Computed mutation trials of an antibody Fv against a TfoX family protein

The target is a TfoX family protein from Sphingobacteriaceae, possibly one domain of it, and the binder is an antibody Fv with a heavy chain (HC) and a light chain (LC), each numbered sequentially.

Target sequence: MKRMYDLQMADRIRELLVDHEDVIEKMMFNGLCFMVDDKMLICVTNDDLLCRIGEASAAEELGKGTCRQMIMRGRASKHFVYVPIEAAAHEKDLKYWVGLCLNFNPQAESSKRNK
Starting design: VH: EVQLVESGGGLIQPGGSLRLSCVVSGFKLRKYVMSWIRQAPGKGLEWVSVIITKAIIDYADSVKGRFTISRDSSQNTLYLQMNSLRAEDTAVYYCAREQNKLDAWGQGTLVTVSS VL: DIQMTQSPSPLSASVGDRVTITCQASQDIVFRLNWYQQKPGKAPKLLIHDASKLQAGVPSRFSGSGSGTDFTFTISSLQPEDIATYYCQQSRNYPRTFGGGTKVEIK

Predicted structure:
């Protein structure tokens, strides 16, 4: 059976977010998305992390060539990057990406309200 | 409104210990990255420590192994445990809320380390 | 660590003057640069984030520009209440690092 996302990476992210009271997990972007304060924080697919890190951080990380720009509806997203799962294999690297996401999250806009 | 109030500063001998507290109101502490910044008398600003989650913490090299950042989200309180204090730790200590910028600061609490 | 070099320090100017403070990063920080104002005995106050974005409630005489390694902070017409020390700070990496500060005084 083919998994929809990397289960071990999802568990690692859960451990890093253990003291956040308002984390909701939703299936989105062909993976498992961690929602903090009703905003996408980070999504895990089989191959990548989709990281919402904001414009300044995204521009810097894209310039390094270790991640890819997110294209949505034919337009580049300024706040998001795709990071290969293997680039976060070490705990220090995953902490780096989750840290960038959490630093941006309070500024992020809630994009959807479905009730 | 957003407020941060530090306490716990005072006069201490070298080698002693102090615990600083920062009580926040107007926001939930857990939803933000939180930092301690210090300023020696007549000097500039120096970052001391950050807590992103209890699993994602970092320290300035000058305080690693001596200082411990923590938080109690149920009490909306950030802490800085300072052990093995040295004269060069003498400073006003500020807590600050972070989202890629230090957008809210406390009034500071003075720590004086002197024989 | 990313070093931030700030100049001039100190700076004397007259009320109404255009004041310019520069900040140079030891490596490329894109536009991840903030500016703070600190008055004597007070905590720093964030004025500008991401090089050029003005915080709400901050007077429009304050502005910032730059990217990469070279950044500029400007007060278009210095007012008496602008007497303070100004700091730049990079938000690319931890440790967060600050410039040495520019104390702005009235002649």
């Amino acid at each position: 059976m083919k998994r929809m996302y990397d289960l071990q990476m999802a568990d690692r992210i859960r451990e890093l977010l253990v003291d956040h009271e308002d984390v909701i997990e939703k299936m989105m972007f062909n993976g498992l998305c961690f929602m903090v304060d009703d905003k996408m924080l980070i999504c895990v697919t089989n191959d990548d992390l989709l990281c919402r890190i904001g414009e300044a951080s995204a521009a810097e990380e894209l310039g390094k060539g270790t991640c890819r720009q997110m294209i949505m509806r034919g337009r580049a997203s300024k706040h998001f990057v795709y990071v290969p799962i293997e680039a976060a294999a070490h705990e220090k690297d995953l902490k780096y990406w989750v840290g960038l996401c959490l630093n941006f999250n309070p500024q992020a806009e809630s994009s959807k309200r479905n009730k | 409104e957003v407020q941060l109030v530090e306490s716990g500063g005072g006069l201490i001998q070298p080698g002693g210990s102090l615990r600083l507290s920062c009580v926040v109101s107007g926001f939930k502490l857990r939803k933000y990255v939180m930092s301690w910044i210090r300023q020696a008398p007549g000097k500039g600003l120096e970052w001391v420590s950050v807590i992103i989650t209890k699993a994602i913490i970092d320290y300035a090299d000058s305080v690693k192994g001596r200082f411990t950042i923590s938080r109690d989200s149920s009490q909306n309180t950030l802490y800085l445990q300072m052990n093995s204090l040295r004269a060069e730790d003498t400073a006003v200590y500020y807590c600050a809320r972070e989202q890629n910028k230090l957008d809210a600061w406390g009034q500071g609490t003075l720590v004086t380390v002197s024989s | 660590d990313i070093q931030m070099t700030q100049s001039p320090s100190p700076l004397s100017a007259s009320v109404g003057d255009r004041v310019t403070i520069t900040c140079q990063a030891s490596q490329d920080i894109v536009f991840r640069l903030n500016w703070y104002q600190q008055k004597p005995g007070k905590a720093p106050k964030l004025l500008i984030h991401d090089a050029s974005k003005l915080q709400a409630g901050v007077p429009s005489r304050f502005s910032g520009s730059g990217s990469g390694t070279d950044f500029t902070f400007t007060i278009s017409s210095l007012q008496p209440e602008d007497i303070a020390t100004y700091y730049c700070q990079q938000s690319r990496n931890y440790p967060r690092t600050f410039g040495g500060g520019t104390k702005v005084e009235i002649k």

Every structure and every binding outcome below is computed; none comes from an experiment.

Trial 1 applies two HC mutations in CDR-H3 to the starting design, the first template: Q to D at position 99 and N to L at position 100. The predicted effect is strongly negative, and the template stays. In the template, Q99 packs on the target's P106 and Q107 and its backbone hydrogen-bonds to Q107, while N100 packs on N103 and bonds to it through its backbone. The model finds no reliable placement for D99 or L100, so there are no new contacts to compare. An acidic side chain at 99 or a greasy one at 100 may suit this polar stretch poorly, but the trial cannot separate them.

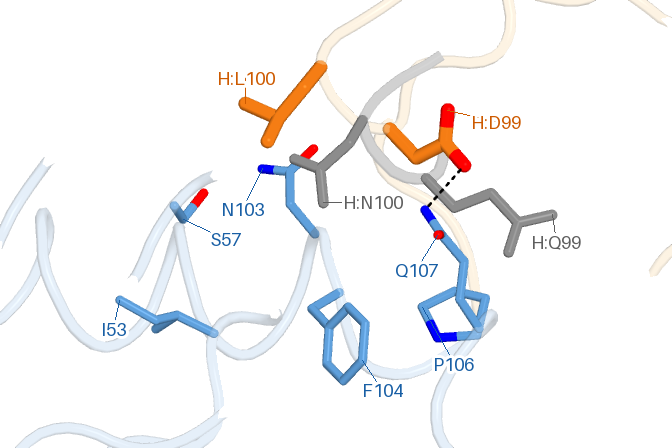
HC Q to D at position 99 and N to L at position 100, with the old side chains in gray, the new ones in orange and target residues including N103, P106 and Q107 in blue. Only one of the repeated predictions is pictured each time, with dashes for its possible hydrogen bonds; a bond that most other predictions lack is treated as absent in the text.

Trial 2 combines HC A to R at position 55 (CDR-H2), HC Q to N at position 99 and LC V to I at position 30 (CDR-L1). The predicted effect is positive, and all three mutations enter the template. A55 touches only L16 of the target, besides a backbone hydrogen bond to K95. R55 keeps both contacts, reaches E15 and V18 as well, and forms a salt bridge with E15. N99 retains the backbone bond to Q107 and the packing on P106 but no longer packs on Q107, and I30 rests on E60 as V30 does. The clearest gain is at position 55, where a positive charge meets an acidic residue, though the shared result cannot be credited to one mutation.

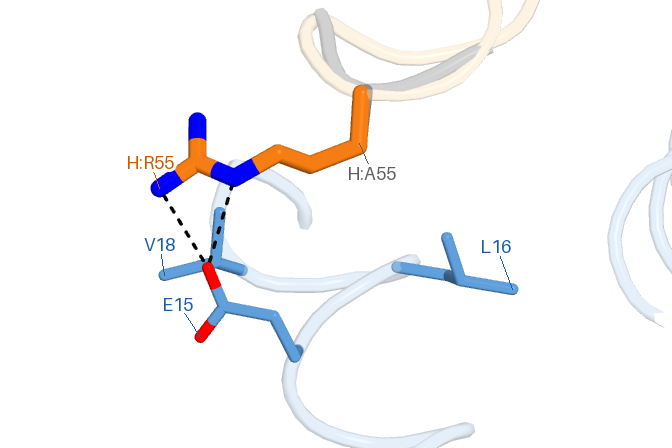
HC A to R at position 55, shown with target residues E15, L16 and V18.

Trial 3 pairs HC E to S at position 98 (CDR-H3) with LC Y to E at position 94 (CDR-L3). The predicted effect is strongly negative, and neither is kept. Residue 98 only grazes the target's N103, before and after. Y94 hydrogen-bonds to N103, whereas E94 has no lasting contact with the target. Nearby, the side chains of N99 and N100 gain hydrogen bonds to N103, but the backbone bond from N99 to Q107 disappears, as does the one from R30 to H20. Losing the tyrosine's contact probably hurts, although the change at 98 may contribute.

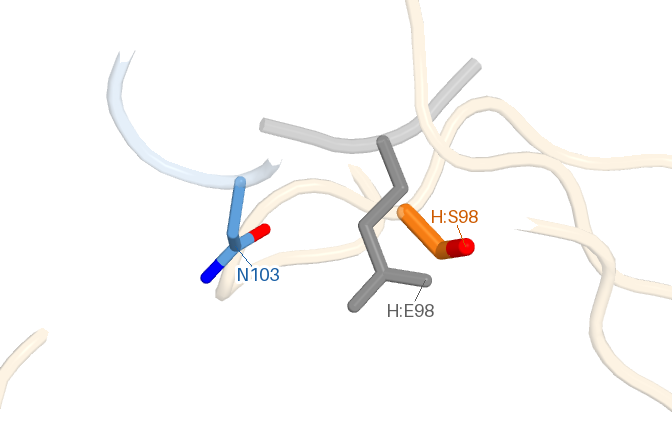
HC E to S at position 98, shown with target residue N103.

Trial 4 tests HC N to Y at position 99 with LC I to V at position 30. The predicted effect is strongly negative, and the template is unchanged. Y99 covers both P106 and Q107, more than N99 does, but gives up the backbone hydrogen bond to Q107. V30 still packs on E60. The larger aromatic side chain seems to add surface contact at the expense of a polar one, an inference limited by the second mutation.

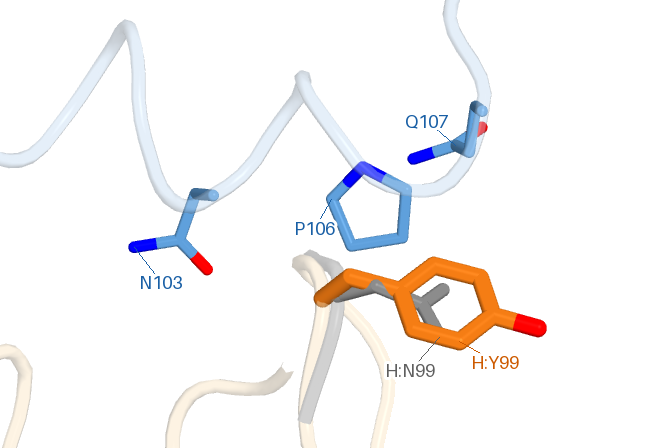
HC N to Y at position 99, shown with target residues N103, P106 and Q107.

Trial 5 makes a single change, HC K to S at position 31 in CDR-H1. The predicted effect is positive, and S31 joins the template. K31 packs on the target's D37 and forms a salt bridge with it; S31 makes a hydrogen bond to D37 instead. At the same time, K28 of the HC gains a salt bridge with D22. A small polar side chain may be enough for D37 when other basic residues lie nearby, but the contacts alone do not fully explain the gain.

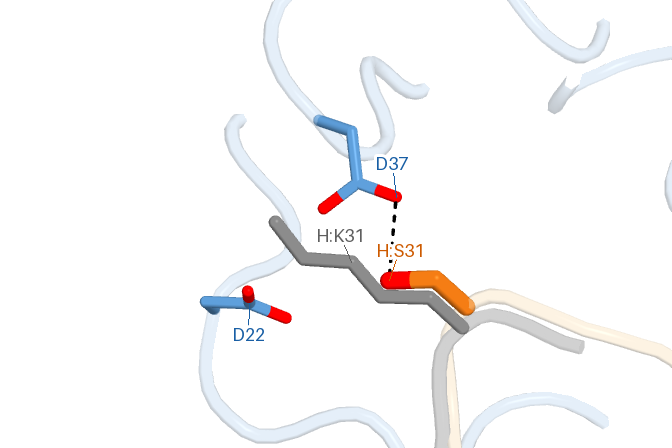
HC K to S at position 31, shown with target residues D22 and D37.

Trial 6 changes two CDR-H1 residues of the HC, R to Y at position 30 and Y to V at position 32. The predicted effect is strongly negative, and both are dropped. R30 forms a salt bridge with the target's D22; Y30 packs on E21 instead, and the backbone bond to H20 survives. Y32 packs on P106, which V32 hardly reaches. S31 also loses its hydrogen bond to D37, while V33 gains contact with L102. The likely cost is a lost charge, a lost aromatic surface, or both.

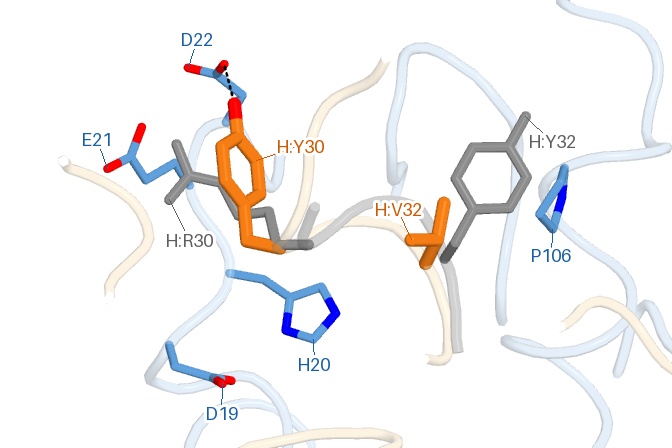
HC R to Y at position 30 and Y to V at position 32, shown with target residues including H20, E21, D22 and P106.

Trial 7 returns HC position 55 from R to A, with everything else in the template held fixed. The predicted effect is negative, so R55 stays. A55 keeps its packing on L16 and the backbone hydrogen bond to K95, but the salt bridge with E15 and the contacts with E15 and V18 are gone. This isolates the position: the long, positively charged side chain appears to help beside acidic E15.

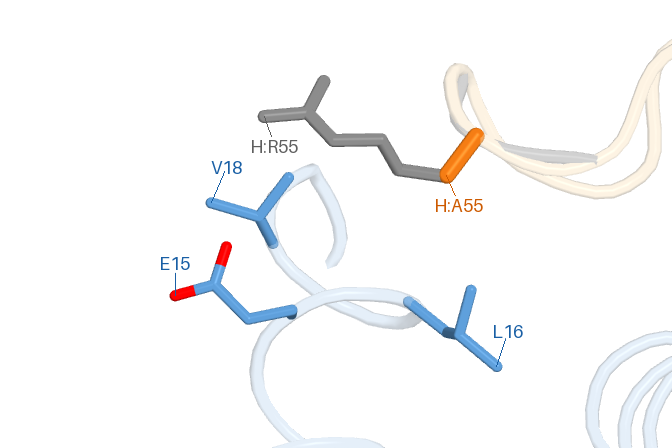
HC R to A at position 55, shown with target residues E15, L16 and V18.

Trial 8 introduces HC T to H at position 53 in CDR-H2. The predicted effect is strongly negative, and T53 remains. Its side chain hydrogen-bonds to the backbone of the target's L16 and packs on H20. With H53 the model no longer places the interface dependably, so its contacts cannot be read. A bulkier ring may fit badly where a small hydroxyl side chain does well.

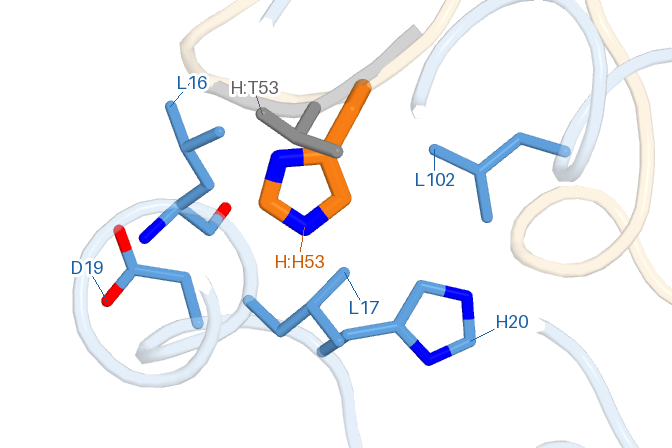
HC T to H at position 53, shown with target residues including L16, H20 and L102.

Trial 9 exchanges HC E for Q at position 98. The predicted effect is strongly negative, and E98 is retained. This is a modest change in size that removes a negative charge, at a residue that only brushes N103. No trustworthy pose emerges for Q98. Direct contacts therefore do not explain the result; the charge may matter in some way they do not show.

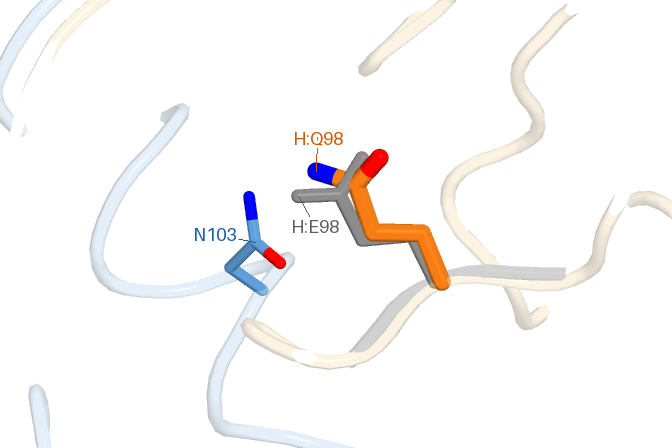
HC E to Q at position 98, with the variant laid onto the earlier design's pose near target residue N103.

Trial 10 joins HC K to G at position 28 (CDR-H1) with HC I to L at position 56 (CDR-H2). The predicted effect is strongly negative, and neither is adopted. K28 forms salt bridges with the target's D22 and D37, and G28, having no side chain, makes no stable contact. I56 packs on L16, K95 and V98, whereas L56 keeps only K95. Lost charge pairing and lost hydrophobic contact both plausibly contribute.

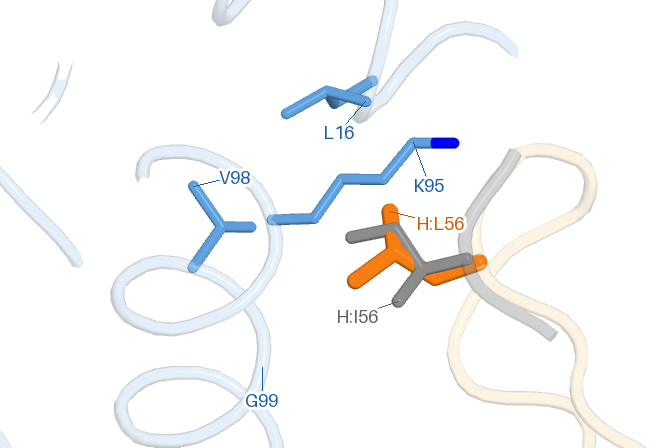
HC I to L at position 56, shown with target residues L16, K95, V98 and G99.

Trial 11 swaps HC R for K at position 30. The predicted effect is neutral, and the template keeps R30. The backbone hydrogen bond to H20 persists, and the salt bridge moves from D22 to neighboring E21. Since the positive charge is preserved and still finds an acidic partner, little change is a reasonable result.

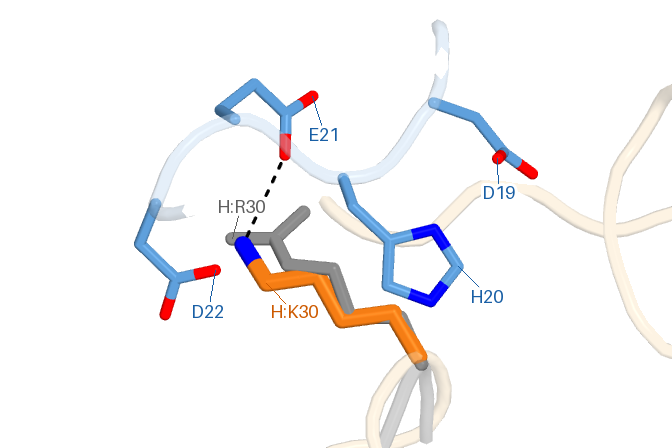
HC R to K at position 30, shown with target residues D19, H20, E21 and D22.

Trial 12 brings together HC I to V at position 56, LC R to Y at position 32 (CDR-L1) and LC R to K at position 92 (CDR-L3). The predicted effect is strongly negative, and none is kept. In the template, I56 packs on L16, K95 and V98. LC R32 packs on A56 and S57, hydrogen-bonds to S57 and pairs with E60, which LC R92 also engages by a salt bridge. None of the replacements receives a dependable placement. Removing the charge at LC 32 is a plausible weakness beside E60, but the three effects cannot be disentangled.

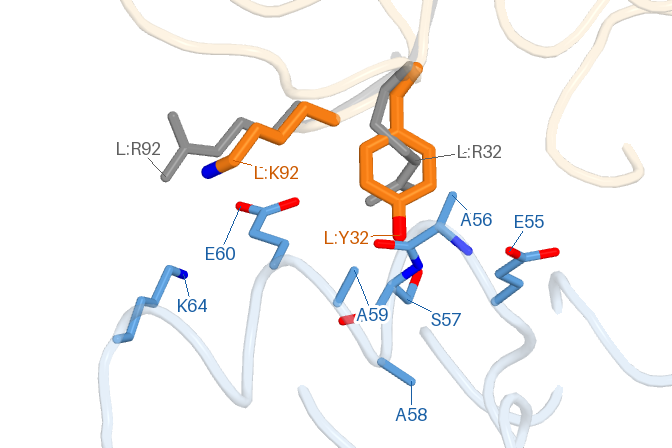
LC R to Y at position 32 and R to K at position 92, with the variant laid onto the earlier design's pose near target residues including S57, E60 and K64.

Trial 13 combines HC N to Y at position 99, LC I to H at position 30 and LC K to Y at position 53 (CDR-L2). The predicted effect is negative, and the template stands. Y99 again packs on P106 and Q107 without the backbone hydrogen bond to Q107. H30 shifts from E60 to A59, and Y53 loses the faint contact K53 has with E55. The missing polar contact at 99 may again matter, though the LC changes could share the cost.

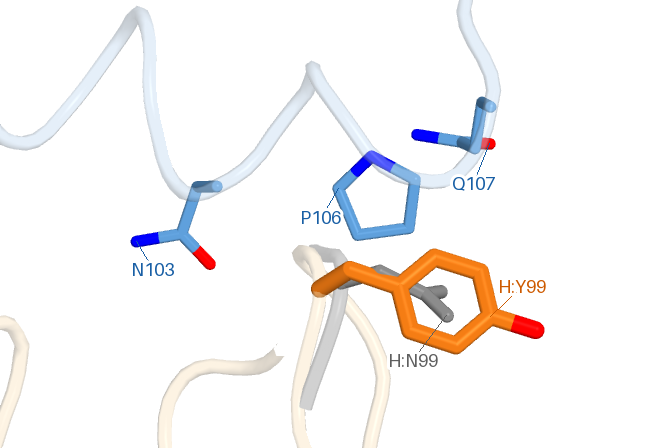
HC N to Y at position 99, shown with target residues N103, P106 and Q107.

Trial 14 tests HC T to N at position 53 together with HC N to Y at position 100. The predicted effect is negative, and both are set aside. N53 keeps the side-chain bond to the backbone of L16 and adds one to H20. Y100 still packs on N103 and gains a hydrogen bond to S57, but loses the backbone bond to N103. Elsewhere, K28 loses D22, the backbone of R30 loses H20, and I56 loses L16. These scattered losses may outweigh the local gains.

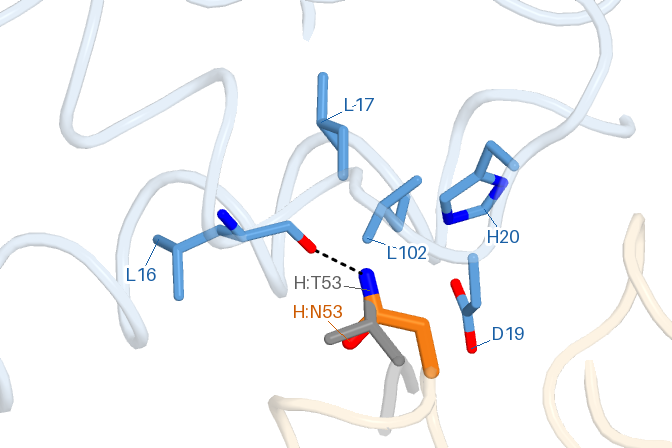
HC T to N at position 53, shown with target residues including L16, H20 and L102.

Trial 15 mutates HC L to V at position 29 (CDR-H1) and LC I to G at position 30. The predicted effect is positive, and both enter the template. Neither L29 nor V29 has a steady target contact, and G30 merely skims E60, where I30 packs. Beside it, LC R32 gains packing on E60 and a salt bridge with E61. Against that, K28 loses its salt bridge with D22, LC F31 leaves A56, and LC D28 lies close to like-charged E60. Giving up a greasy contact with an acidic residue may cost little if arginine takes its place, but the two mutations are not separated.

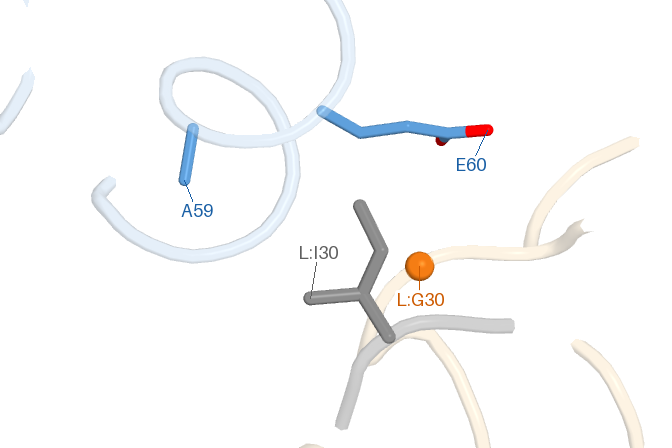
LC I to G at position 30, shown with target residues A59 and E60.

Trial 16 combines HC S to R at position 31, HC N to Y at position 99 and LC Y to V at position 94. The predicted effect is strongly negative, and all three are discarded. The template has S31 bonded to D37, N99 bonded through its backbone to Q107, and Y94 bonded to N103. The variant yields no dependable pose. V94 cannot replace the tyrosine's side-chain hydrogen bond, one possible reason among three changes.

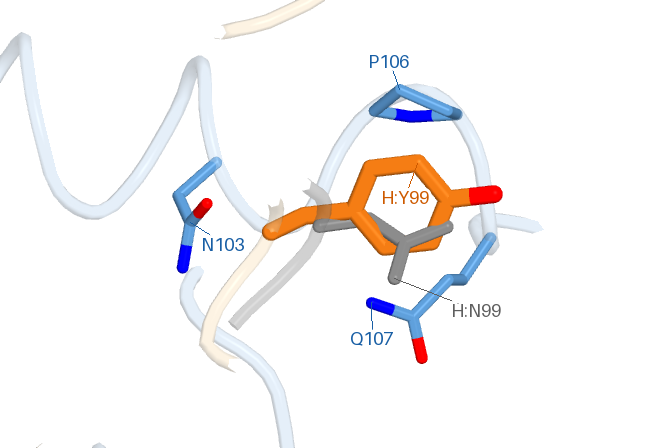
HC N to Y at position 99, shown with target residues N103, P106 and Q107.

Trial 17 places H at two HC positions, replacing R30 and T53. The predicted effect is strongly negative, and the template is untouched. R30 packs on H20 and bonds to it through its backbone, while T53 holds the backbone of L16 and packs on L16 and H20. Neither histidine is placed with confidence. Since T to H at 53 alone fares just as poorly in trial 8, that change may be sufficient, and the part played by H30 stays unknown.

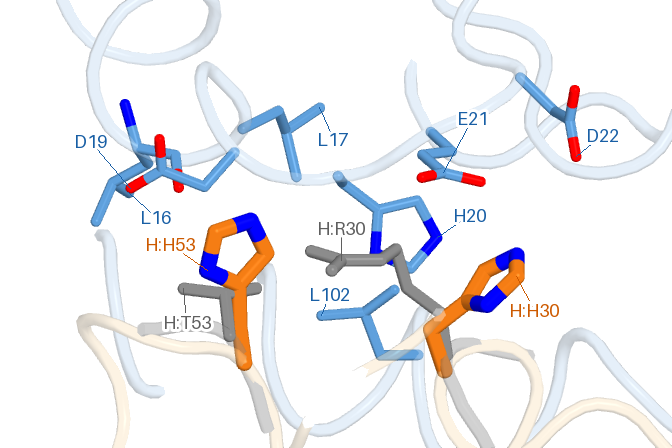
HC R to H at position 30 and T to H at position 53, shown with target residues including L16, D19, H20 and D22.

Trial 18 mutates HC R to G at position 30 and Y to K at position 32. The predicted effect is negative, and neither is accepted. G30 only skirts D19 and H20. K32 forms a salt bridge with D37 but abandons P106, and S31 loses its hydrogen bond to D37. V33 gains L102, while N99 no longer packs on Q107. The new charge pair apparently does not make up for the lost contacts, though the blame cannot be divided.

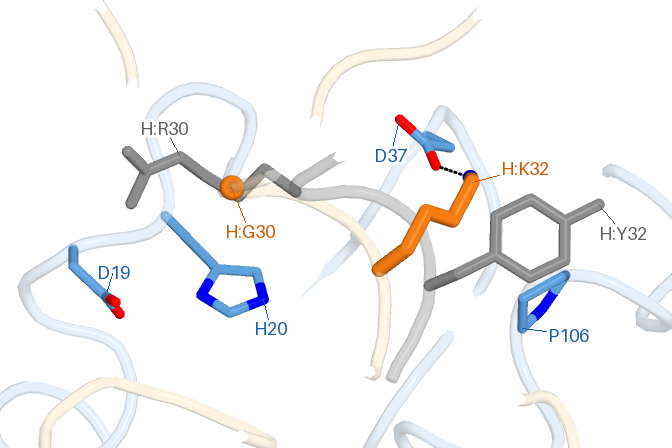
HC R to G at position 30 and Y to K at position 32, shown with target residues D19, H20, D37 and P106.

The best design overall is therefore the template from trial 15. It differs from the start by HC L29V, K31S, A55R and Q99N and by LC V30G, and its predicted improvement over the start is large.

Final design: VH: EVQLVESGGGLIQPGGSLRLSCVVSGFKVRSYVMSWIRQAPGKGLEWVSVIITKRIIDYADSVKGRFTISRDSSQNTLYLQMNSLRAEDTAVYYCARENNKLDAWGQGTLVTVSS VL: DIQMTQSPSPLSASVGDRVTITCQASQDIGFRLNWYQQKPGKAPKLLIHDASKLQAGVPSRFSGSGSGTDFTFTISSLQPEDIATYYCQQSRNYPRTFGGGTKVEIK

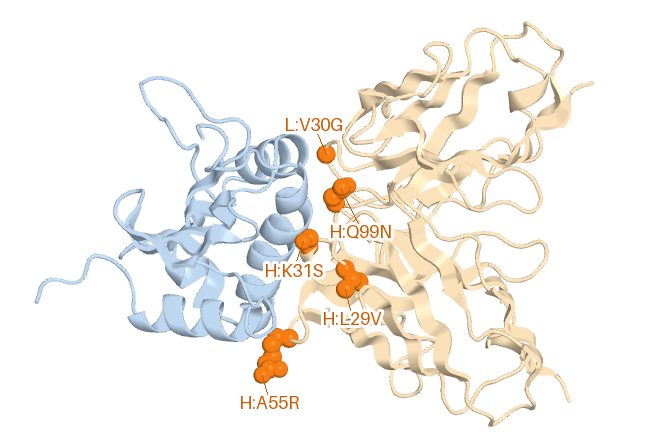
The whole final complex, with the target in pale blue, the binder in pale orange and the side chains that differ from the start as orange spheres.

The predictions favor a binder that matches this target's acidic patches with basic side chains and keeps its polar contacts. The best-supported position is HC 55, where R beats A in a direct test and pairs with E15. At HC 30, R and K perform alike, while Y, H and G appear only in losing combinations, so a basic residue is the safer choice. HC 31 favors S over K beside D37, which shows that more charge is not always better. On the light chain, R32 and R92 meet E60 and E61 in the final model; their replacements fail together, so their separate worth is untested.

Other positions call for fit more than charge. HC 53 favors a small T that bonds to the backbone of L16; H fails there alone, and N loses in company. HC 56 favors I against L16, K95 and V98, with L and V losing only alongside other changes. HC Y32 offers an aromatic surface to P106, and LC Y94 a hydrogen bond to N103; every replacement tried loses, always in combination. HC 99 favors N, whose backbone bonds to Q107, whereas Y loses in all three of its combinations and D in its one. HC N100 is best left alone on present evidence. HC E98 also deserves caution, since Q fails by itself despite almost no target contact. At LC 30, G appears in the best design, but its own contribution remains unresolved.